# Minibinder design against Cmr5

The target was the CRISPR type III-B/RAMP module-associated protein Cmr5, from Rhodospirillales.

Target sequence: MIAPSTDKHTLDQRRAAHAWEAVTSMTKQIKQQPDKAKAFRGQAKKLPMRIMAAGLGHGLAFVREKGKAPELLSQIGDWVLNKSRNRDSVAPRPGESALLKTIIEKDALFLRRATDEVLAYLLWLNRFAAIELPDADDDD

Starting binder: MSREIRRMRREYRRQLRKLERLARESGDPDLIRRAGHFRRMKNYMFDIASPDEPDYRTLLEVAGEKLAAAVEKELA

Computed backbone of the complex, before any changes:
Amino acid sequence: MIAPSTDKHTLDQRRAAHAWEAVTSMTKQIKQQPDKAKAFRGQAKKLPMRIMAAGLGHGLAFVREKGKAPELLSQIGDWVLNKSRNRDSVAPRPGESALLKTIIEKDALFLRRATDEVLAYLLWLNRFAAIELPDADDDD
Amino acid sequence: MSREIRRMRREYRRQLRKLERLARESGDPDLIRRAGHFRRMKNYMFDIASPDEPDYRTLLEVAGEKLAAAVEKELA
């Protein structure tokens, strides 16, 4: 018999909490690396639209190809691959290409679920980013 | 606005004032910056966001828990 979990948080609460920490991490870079904070904000802002228009793989590849927001990709990957399944995961935050590589390796069911999960995560991430990070001009 | 949301808002204000005091006393630039983030979140949640939005309770809960954890870390 598995002991009951003491985790009282819903998945959506955990999603929001992870997104909060991702944005907080970027706020530390505003003074010394303002262009990274602006790129994180700008790519996060546009990513849901790119995903809805052309799919998760296209959206992630676009951000990866631009190369300006590696932390955005690694945080999304950490949420989807690690923390969404286990709050206490000790796995290191994955590299910026990890989720993209995983969706290539996995089946269509994974892609569909990952797409829904990334969109839900980005809703929270963008809410916090709009509050905390500098707005960026549209670079694309 | 629900009684529970009013209680959560009061608790958030209390913890925020505590964190801001700790930040001023410490002089730590990282703590001052974090307190500023919680202040900006308070202004958004209290003055801009509608308590009737479907995600409002979740937003207030997450922000409140992060704030409480930040205060506890500084008092430990």
């Amino acid at each position: 018999m598995i002991a009951p979990s003491t985790d009282k948080h819903t998945l959506d609460q955990r999603r929001a909490a992870h997104a909060w920490e991702a944005v907080t991490s970027m706020t530390k870079q505003i003074k010394q690396q303002p262009d990274k904070a602006k790129a994180f904000r700008g790519q996060a802002k546009k990513l849901p639209m790119r995903i809805m228009a052309a799919g998760l793989g296209h959206g992630l590849a676009f951000v990866r190809e631009k190369g300006k927001a590696p932390e955005l990709l690694s945080q999304i990957g950490d949420w989807v691959l690690n923390k969404s399944r286990n709050r206490d995961s000790v796995a290191p935050r994955p590299g910026e290409s990890a989720l993209l590589k995983t969706i290539i390796e996995k089946d269509a069911l994974f892609l569909r679920r990952a797409t829904d999960e990334v969109l839900a995560y980005l809703l929270w991430l963008n809410r916090f980013a709009a509050i905390e990070l500098p707005d960026a001009d549209d670079d694309d | 606005m629900s009684r529970e949301i009013r209680r959560m808002r009061r608790e958030y204000r209390r913890q925020l004032r505590k964190l801001e005091r700790l930040a001023r006393e410490s002089g730590d630039p990282d703590l001052i910056r974090r307190a500023g983030h919680f202040r900006r979140m308070k202004n958004y949640m209290f003055d801009i966001a509608s308590p009737d939005e479907p995600d409002y309770r979740t937003l207030l809960e997450v922000a409140g828990e992060k704030l409480a954890a930040a205060v506890e870390k500084e008092l430990a």

All structures and effects on binding were computed, not measured.

## 1. Candidate H37L

Grafting H37L onto the starting design was predicted to loosen its grip on the target. His37, in the binder's second helix, had rested against target Thr27 and Glu132 and hydrogen-bonded to the latter. Leucine cannot make that bond, which may have mattered in this background, but the candidate could not be placed reliably on the target. The starting design remained the running best.

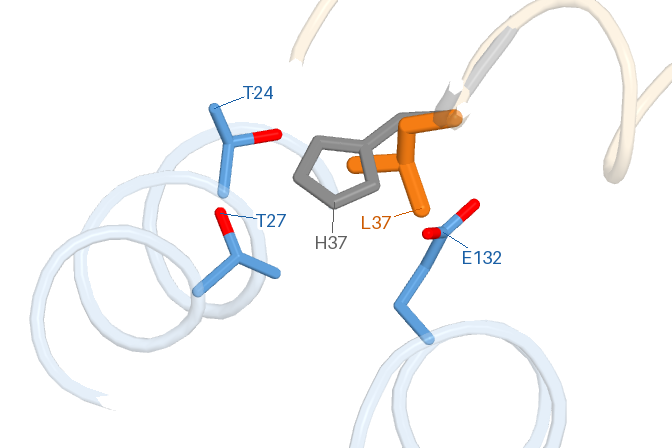
H37L overlaid on the earlier design's pose near target Thr24, Thr27 and Glu132, with the old side chain gray, the new one orange and target residues blue. These views use one predicted model apiece and draw its polar contacts as dashes; some don't hold up in repeat predictions, and the text doesn't count them.

## 2. Candidate D55F, L59I

Within the binder, the D55F and L59I changes decreased its predicted affinity for the target. Both sites lay in the third helix: Asp55 touched target Trp124 and sat near the like-charged Asp12, while Leu59 lay against Trp124 and Phe128. Phenylalanine removed the charge but added bulk, and isoleucine branches closer to the backbone than leucine. Either could have disturbed the fit around Trp124, though the resulting pose was uncertain. Neither was kept.

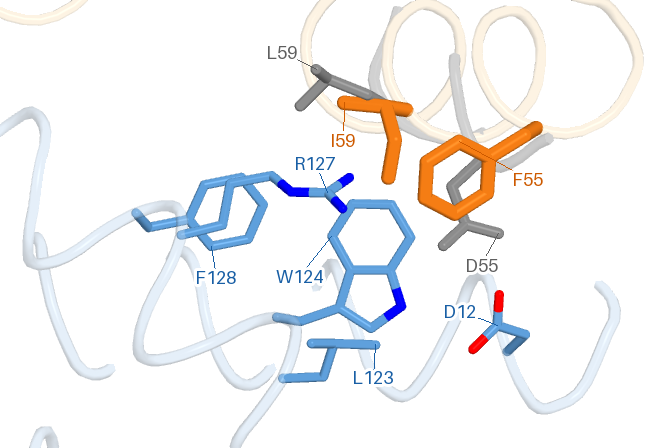
D55F and L59I overlaid on the earlier design's pose near target Asp12, Trp124, Arg127 and Phe128.

## 3. Candidate D55N, V62G

When it came to D55N and V62G, modelled binding got worse. No dependable pose emerged. Asparagine should have eased repulsion from target Asp12 with little change in size, but glycine removed the side chain that had covered target Ala16 and Ala17, and it also tends to destabilize helices. The two effects could not be separated, and both changes were dropped.

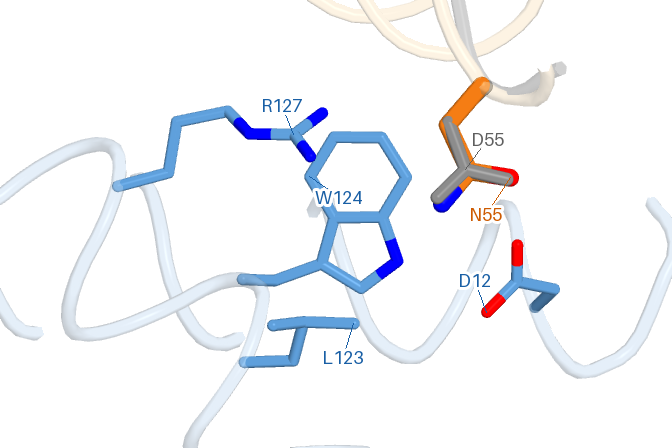
D55N overlaid on the earlier design's pose near target Asp12, Trp124 and Arg127.

## 4. Candidate E61V

The predicted consequence of E61V was greatly strengthened binding. Glu61, in the binder's third helix, had hydrogen-bonded to target Gln13, which valine only grazed. The contacts did not explain the gain, although they suggested that this hydrogen bond was dispensable. The candidate became the running best.

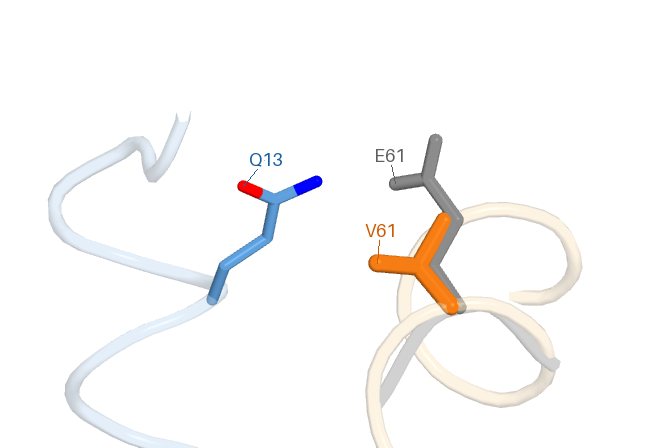
E61V beside target Gln13.

## 5. Candidate A63M, K66F

Our model suggested that A63M and K66F together severely hindered recognition of the target. In the third helix, Met63 touched target Trp20 as alanine had. Phe66 retained lysine's contacts with target Ala17 and Trp20 but lost those with Glu21, including a salt bridge. Meanwhile, binder His37 came against Trp20 and binder Phe38 lost touch with it, so the larger side chains may have unsettled the packing around that ring. The pair was rejected.

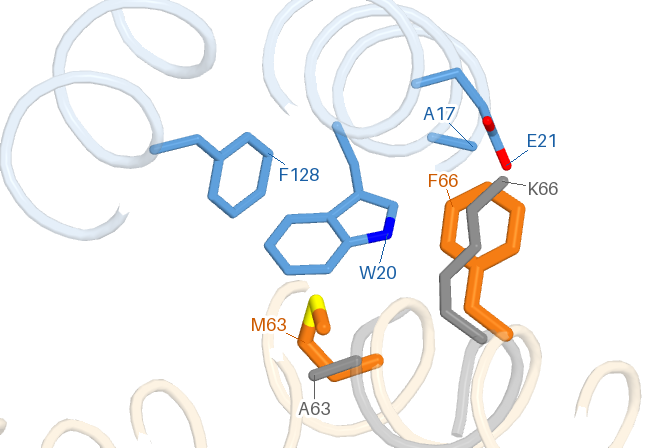
K66F and A63M with target Ala17, Trp20, Glu21 and Phe128.

## 6. Candidate H37Q, K66F

Grafting H37Q and K66F onto the running best improved its predicted grip on the target. His37 had touched target Thr27 and Glu132, whereas Gln37 lay against Trp20 and Glu132 and hydrogen-bonded to Thr24. Phe66 gave up the salt bridge but this time covered target Ala17, Trp20 and Glu21. An aromatic ring plausibly suited the largely nonpolar surface of the alanine and tryptophan, though neither change could be credited alone. Both joined E61V in the running best.

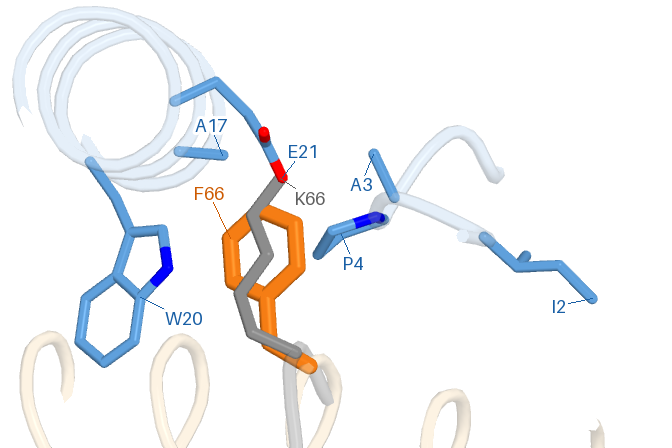
K66F with target Ala17, Trp20 and Glu21, and nearby Ile2, Ala3 and Pro4.

## 7. Candidate E65S, K73F

Within the binder, the E65S and K73F changes sharply decreased its expected affinity. Glu65, in the third helix, had leaned on and hydrogen-bonded to His9 in a target loop, which the shorter serine scarcely reached. Position 73 made no lasting target contact with either side chain. Losing the hold on His9 was the more visible explanation, but an indirect effect of Phe73 remained possible. The running best stood.

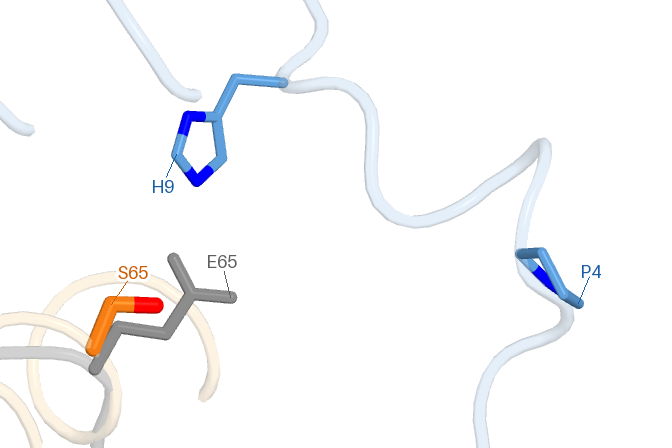
E65S with target Pro4 and His9.

## 8. Candidate F38S, R40K, T58Y

With F38S, R40K and T58Y, predicted binding got much worse. In the second helix, Phe38 had touched target Trp20 and Arg40 had formed a salt bridge with Glu132; in the third, Thr58 had sat against Gln13 and Trp124. Serine removed an aromatic surface, lysine shortened the charged side chain, and tyrosine may have been too large for threonine's place. The binder's position became uncertain, no single cause could be assigned, and all were discarded.

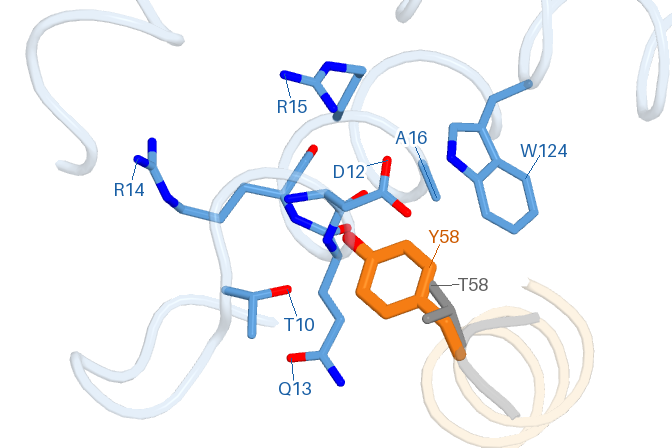
T58Y overlaid on the earlier design's pose near target Asp12, Gln13, Ala16 and Trp124.

## 9. Candidate E53D

The computed consequence of E53D was essentially preserved binding. Glu53, in a binder loop, had formed a salt bridge with target Arg127, which the shorter aspartate only brushed. Elsewhere, binder Arg33 gained contact with target Lys28. Either the bridge contributed little or the new contact offset its loss. The running best kept Glu53.

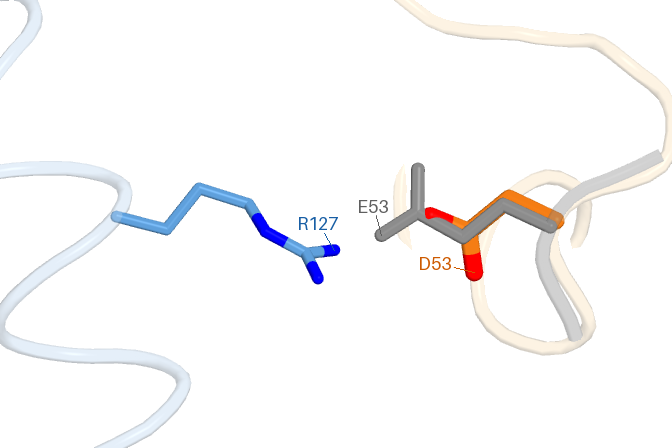
E53D beside target Arg127.

## 10. Candidate R40K, Y44K, L59V

Our model suggested that R40K, Y44K and L59V strongly hindered recognition, leaving no trustworthy pose. Besides altering the salt-bridge partner of target Glu132, the changes replaced Tyr44, which had lain against target Arg127 and Ile131, with a positive charge that Arg127 could repel. Valine also offered less reach than Leu59 toward target Trp124 and Phe128. Any of these might have contributed, and none was retained.

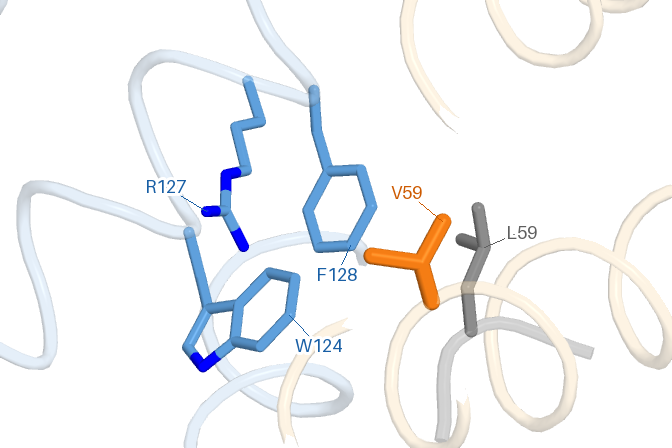
L59V with target Trp124, Arg127 and Phe128.

## 11. Candidate R40K, M41F, A69S

Grafting R40K, M41F and A69S onto the running best was predicted to loosen its grip considerably. Met41, in the second helix, had fitted among target Trp20, Phe128 and Ile131, where a rigid ring might be harder to accommodate than a flexible chain. Ala69 had no consistent target contact. The pose was again unresolved, and although R40K had now appeared repeatedly in poor candidates, it had never been isolated. The changes were dropped.

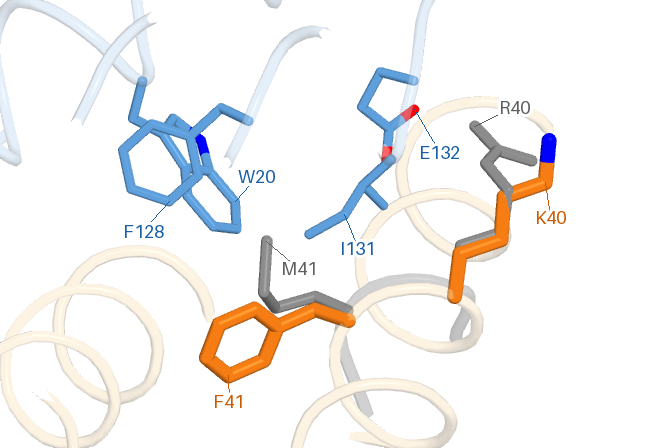
M41F and R40K overlaid on the earlier design's pose near target Trp20, Phe128, Ile131 and Glu132.

## 12. Candidate F38Y

Within the binder, the F38Y change greatly decreased predicted affinity. Tyrosine still touched target Trp20, and binder Arg33 even gained a hydrogen bond to target Thr27, so the contacts did not account for the loss. One possibility was that position 38 needed a wholly nonpolar ring and tolerated the added hydroxyl poorly. Phe38 stayed.

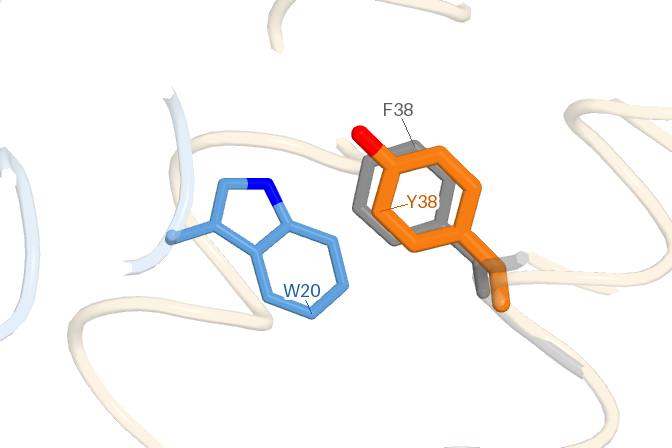
F38Y beside target Trp20.

## 13. Candidate Y44F

When it came to Y44F, modelled binding got worse. Phenylalanine remained against target Ile131 but lost tyrosine's contact with Arg127. At this second-helix site the hydroxyl seemed useful, perhaps because it extended the ring toward the arginine and offered it a polar edge. Tyr44 was retained.

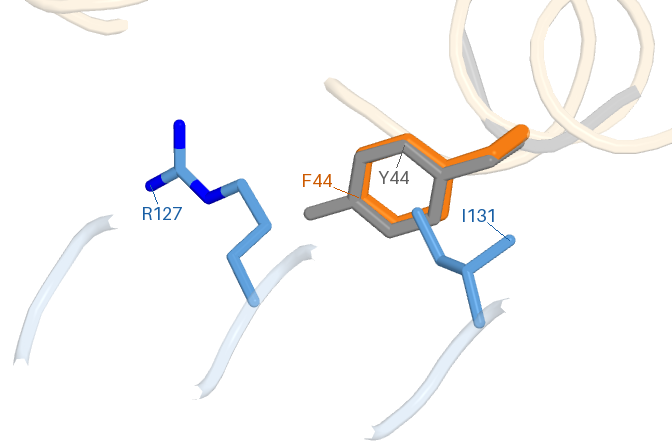
Y44F with target Arg127 and Ile131.

## 14. Candidate V61E, E65D

The predicted consequence of V61E and E65D was weakened binding. Glu61 regained its hydrogen bond to target Gln13, while Asp65 lost the bond to His9 and hardly met that residue. The result fitted both the earlier preference for Val61 and a need for glutamate's length at position 65, without distinguishing them. The running best was unchanged.

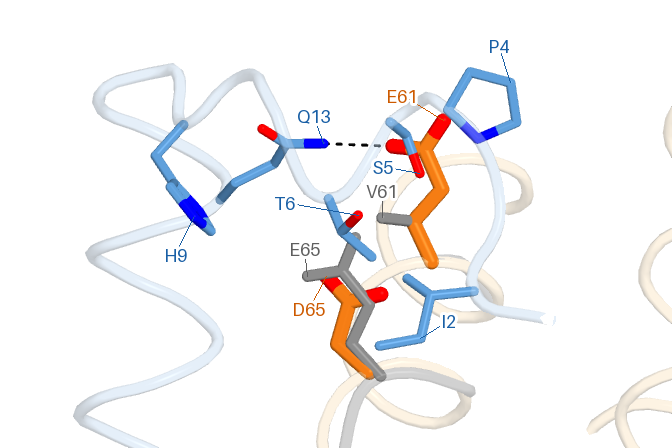
E65D and V61E with target His9, Gln13 and nearby Pro4, Ser5 and Thr6.

## 15. Candidate Q37L, I48E

Our model suggested that Q37L and I48E enhanced recognition of the target. Leu37 lay against target Thr24 and Glu132, giving up glutamine's hydrogen bond to Thr24 and its contact with Trp20. Position 48, also in the second helix, had no persistent target contact before or after. Binder Arg33 gained a hydrogen bond to target Thr27 and contact with Lys28.

Leucine at 37 had fared worse in the starting design, so its value probably depended on its surroundings, which now included Val61, Phe66 and Glu48. The gain could not be divided between the two changes, and both entered the running best.

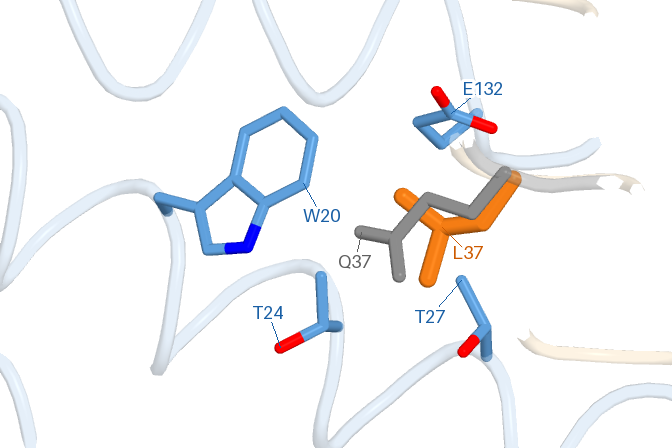
Q37L with target Trp20, Thr24, Thr27 and Glu132.

## 16. Candidate D30E, R57Y, A63M

Grafting D30E, R57Y and A63M onto the running best improved its predicted grip. Met63 kept alanine's contact with target Trp20 and also reached Phe128, plausibly filling nonpolar space between the rings. Glu30, in the second helix, came just within reach of target Lys28, and binder Arg33 no longer sat close to that like charge. Tyr57, in the third helix, only skimmed target Gln13, as arginine had.

A63M had fared badly with K66F when position 37 was histidine, again suggesting that context mattered. No change was isolated here, and all three were carried forward.

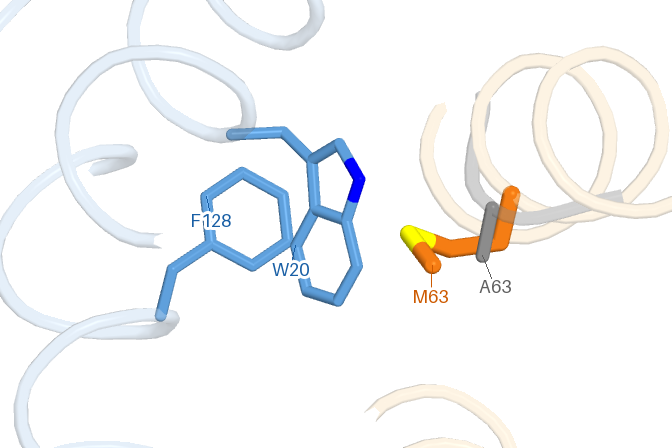
A63M with target Trp20 and Phe128.

## 17. Candidate F66N

Within the binder, the F66N change sharply decreased expected affinity, and the complex could no longer be modelled with confidence. Phe66 had spanned target Ala17, Trp20 and Glu21. Both it and the original lysine offered a substantial hydrocarbon surface, which the short, polar asparagine presumably could not replace. Phe66 stayed.

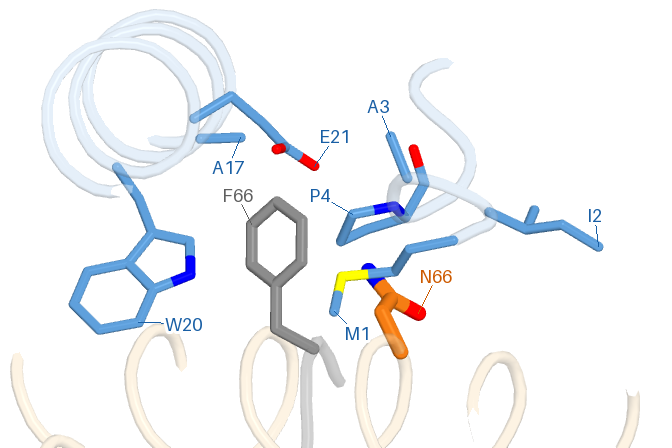
F66N overlaid on the earlier design's pose near target Ala17, Trp20 and Glu21.

## 18. Candidate L37H

With L37H, predicted binding got much worse. Leu37 had by now settled against target Trp20, Thr24, Thr27 and Glu132. Histidine lost Thr24 but hydrogen-bonded to Thr27 and Glu132, while binder Phe38 lost contact with Trp20 and binder Met63 with Phe128. Phe38 had been similarly disengaged in candidate 5, which also combined His37, Met63 and Phe66. In that setting, histidine's polar bonds apparently came at the expense of more valuable nonpolar packing. Leu37 was kept.

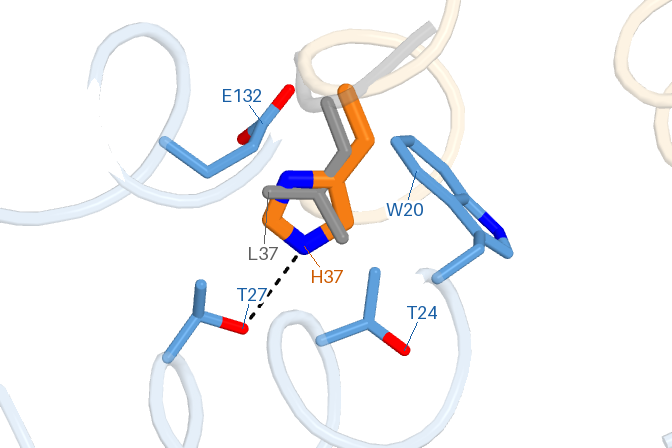
L37H with target Trp20, Thr24, Thr27 and Glu132.

## Final design and what the target favored

Candidate 16 was the best overall, carrying D30E, H37L, I48E, R57Y, E61V, A63M and K66F. It had a confidently modelled interface and was predicted to bind far better than the starting design.

Final binder: MSREIRRMRREYRRQLRKLERLARESGDPELIRRAGLFRRMKNYMFDEASPDEPDYYTLLVVMGEFLAAAVEKELA

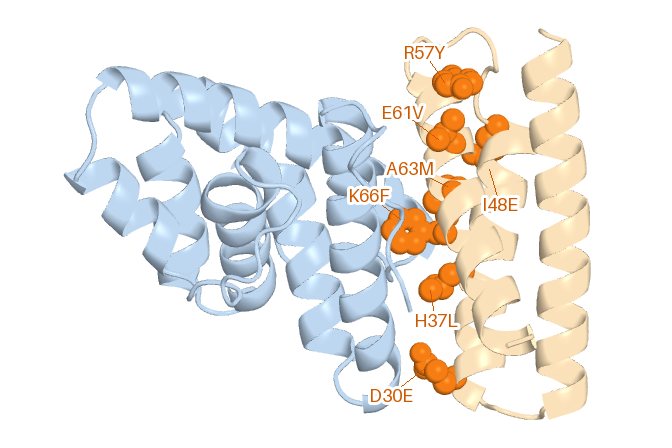
The whole final complex, with the target pale blue, the binder pale orange and side chains that differ from the start as orange spheres.

The predictions favored a nonpolar cluster around target Trp20 and Phe128, supplied by binder Leu37, Phe38, Met41, Leu59, Met63 and Phe66. Single changes supported phenylalanine at 38 and 66, and leucine at 37 once the rest was in place. Binder Thr58 and Val62 extended the interface toward target Trp124, Gln13, Ala16 and Ala17. Like Met41 and Leu59, they were only replaced in combinations, all unfavorable.

Around this cluster, the predictions favored tyrosine at binder position 44 beside target Arg127 and Ile131, and valine over glutamate at 61. Less directly, they supported side chains long enough to reach polar partners: binder Glu65 for target His9, and binder Arg40 for target Glu132. Binder Asp55 also seemed worth keeping, since it ended up in a salt bridge with target Arg127 despite lying near Asp12. Position 53 accepted either acidic residue.

The predictions argued against a hydroxyl on the ring at binder position 38, a small polar residue at 66, and histidine at 37 alongside Met63 and Phe66. Above all, they disfavored gaining hydrogen bonds at the cost of the packing around the target's aromatic rings.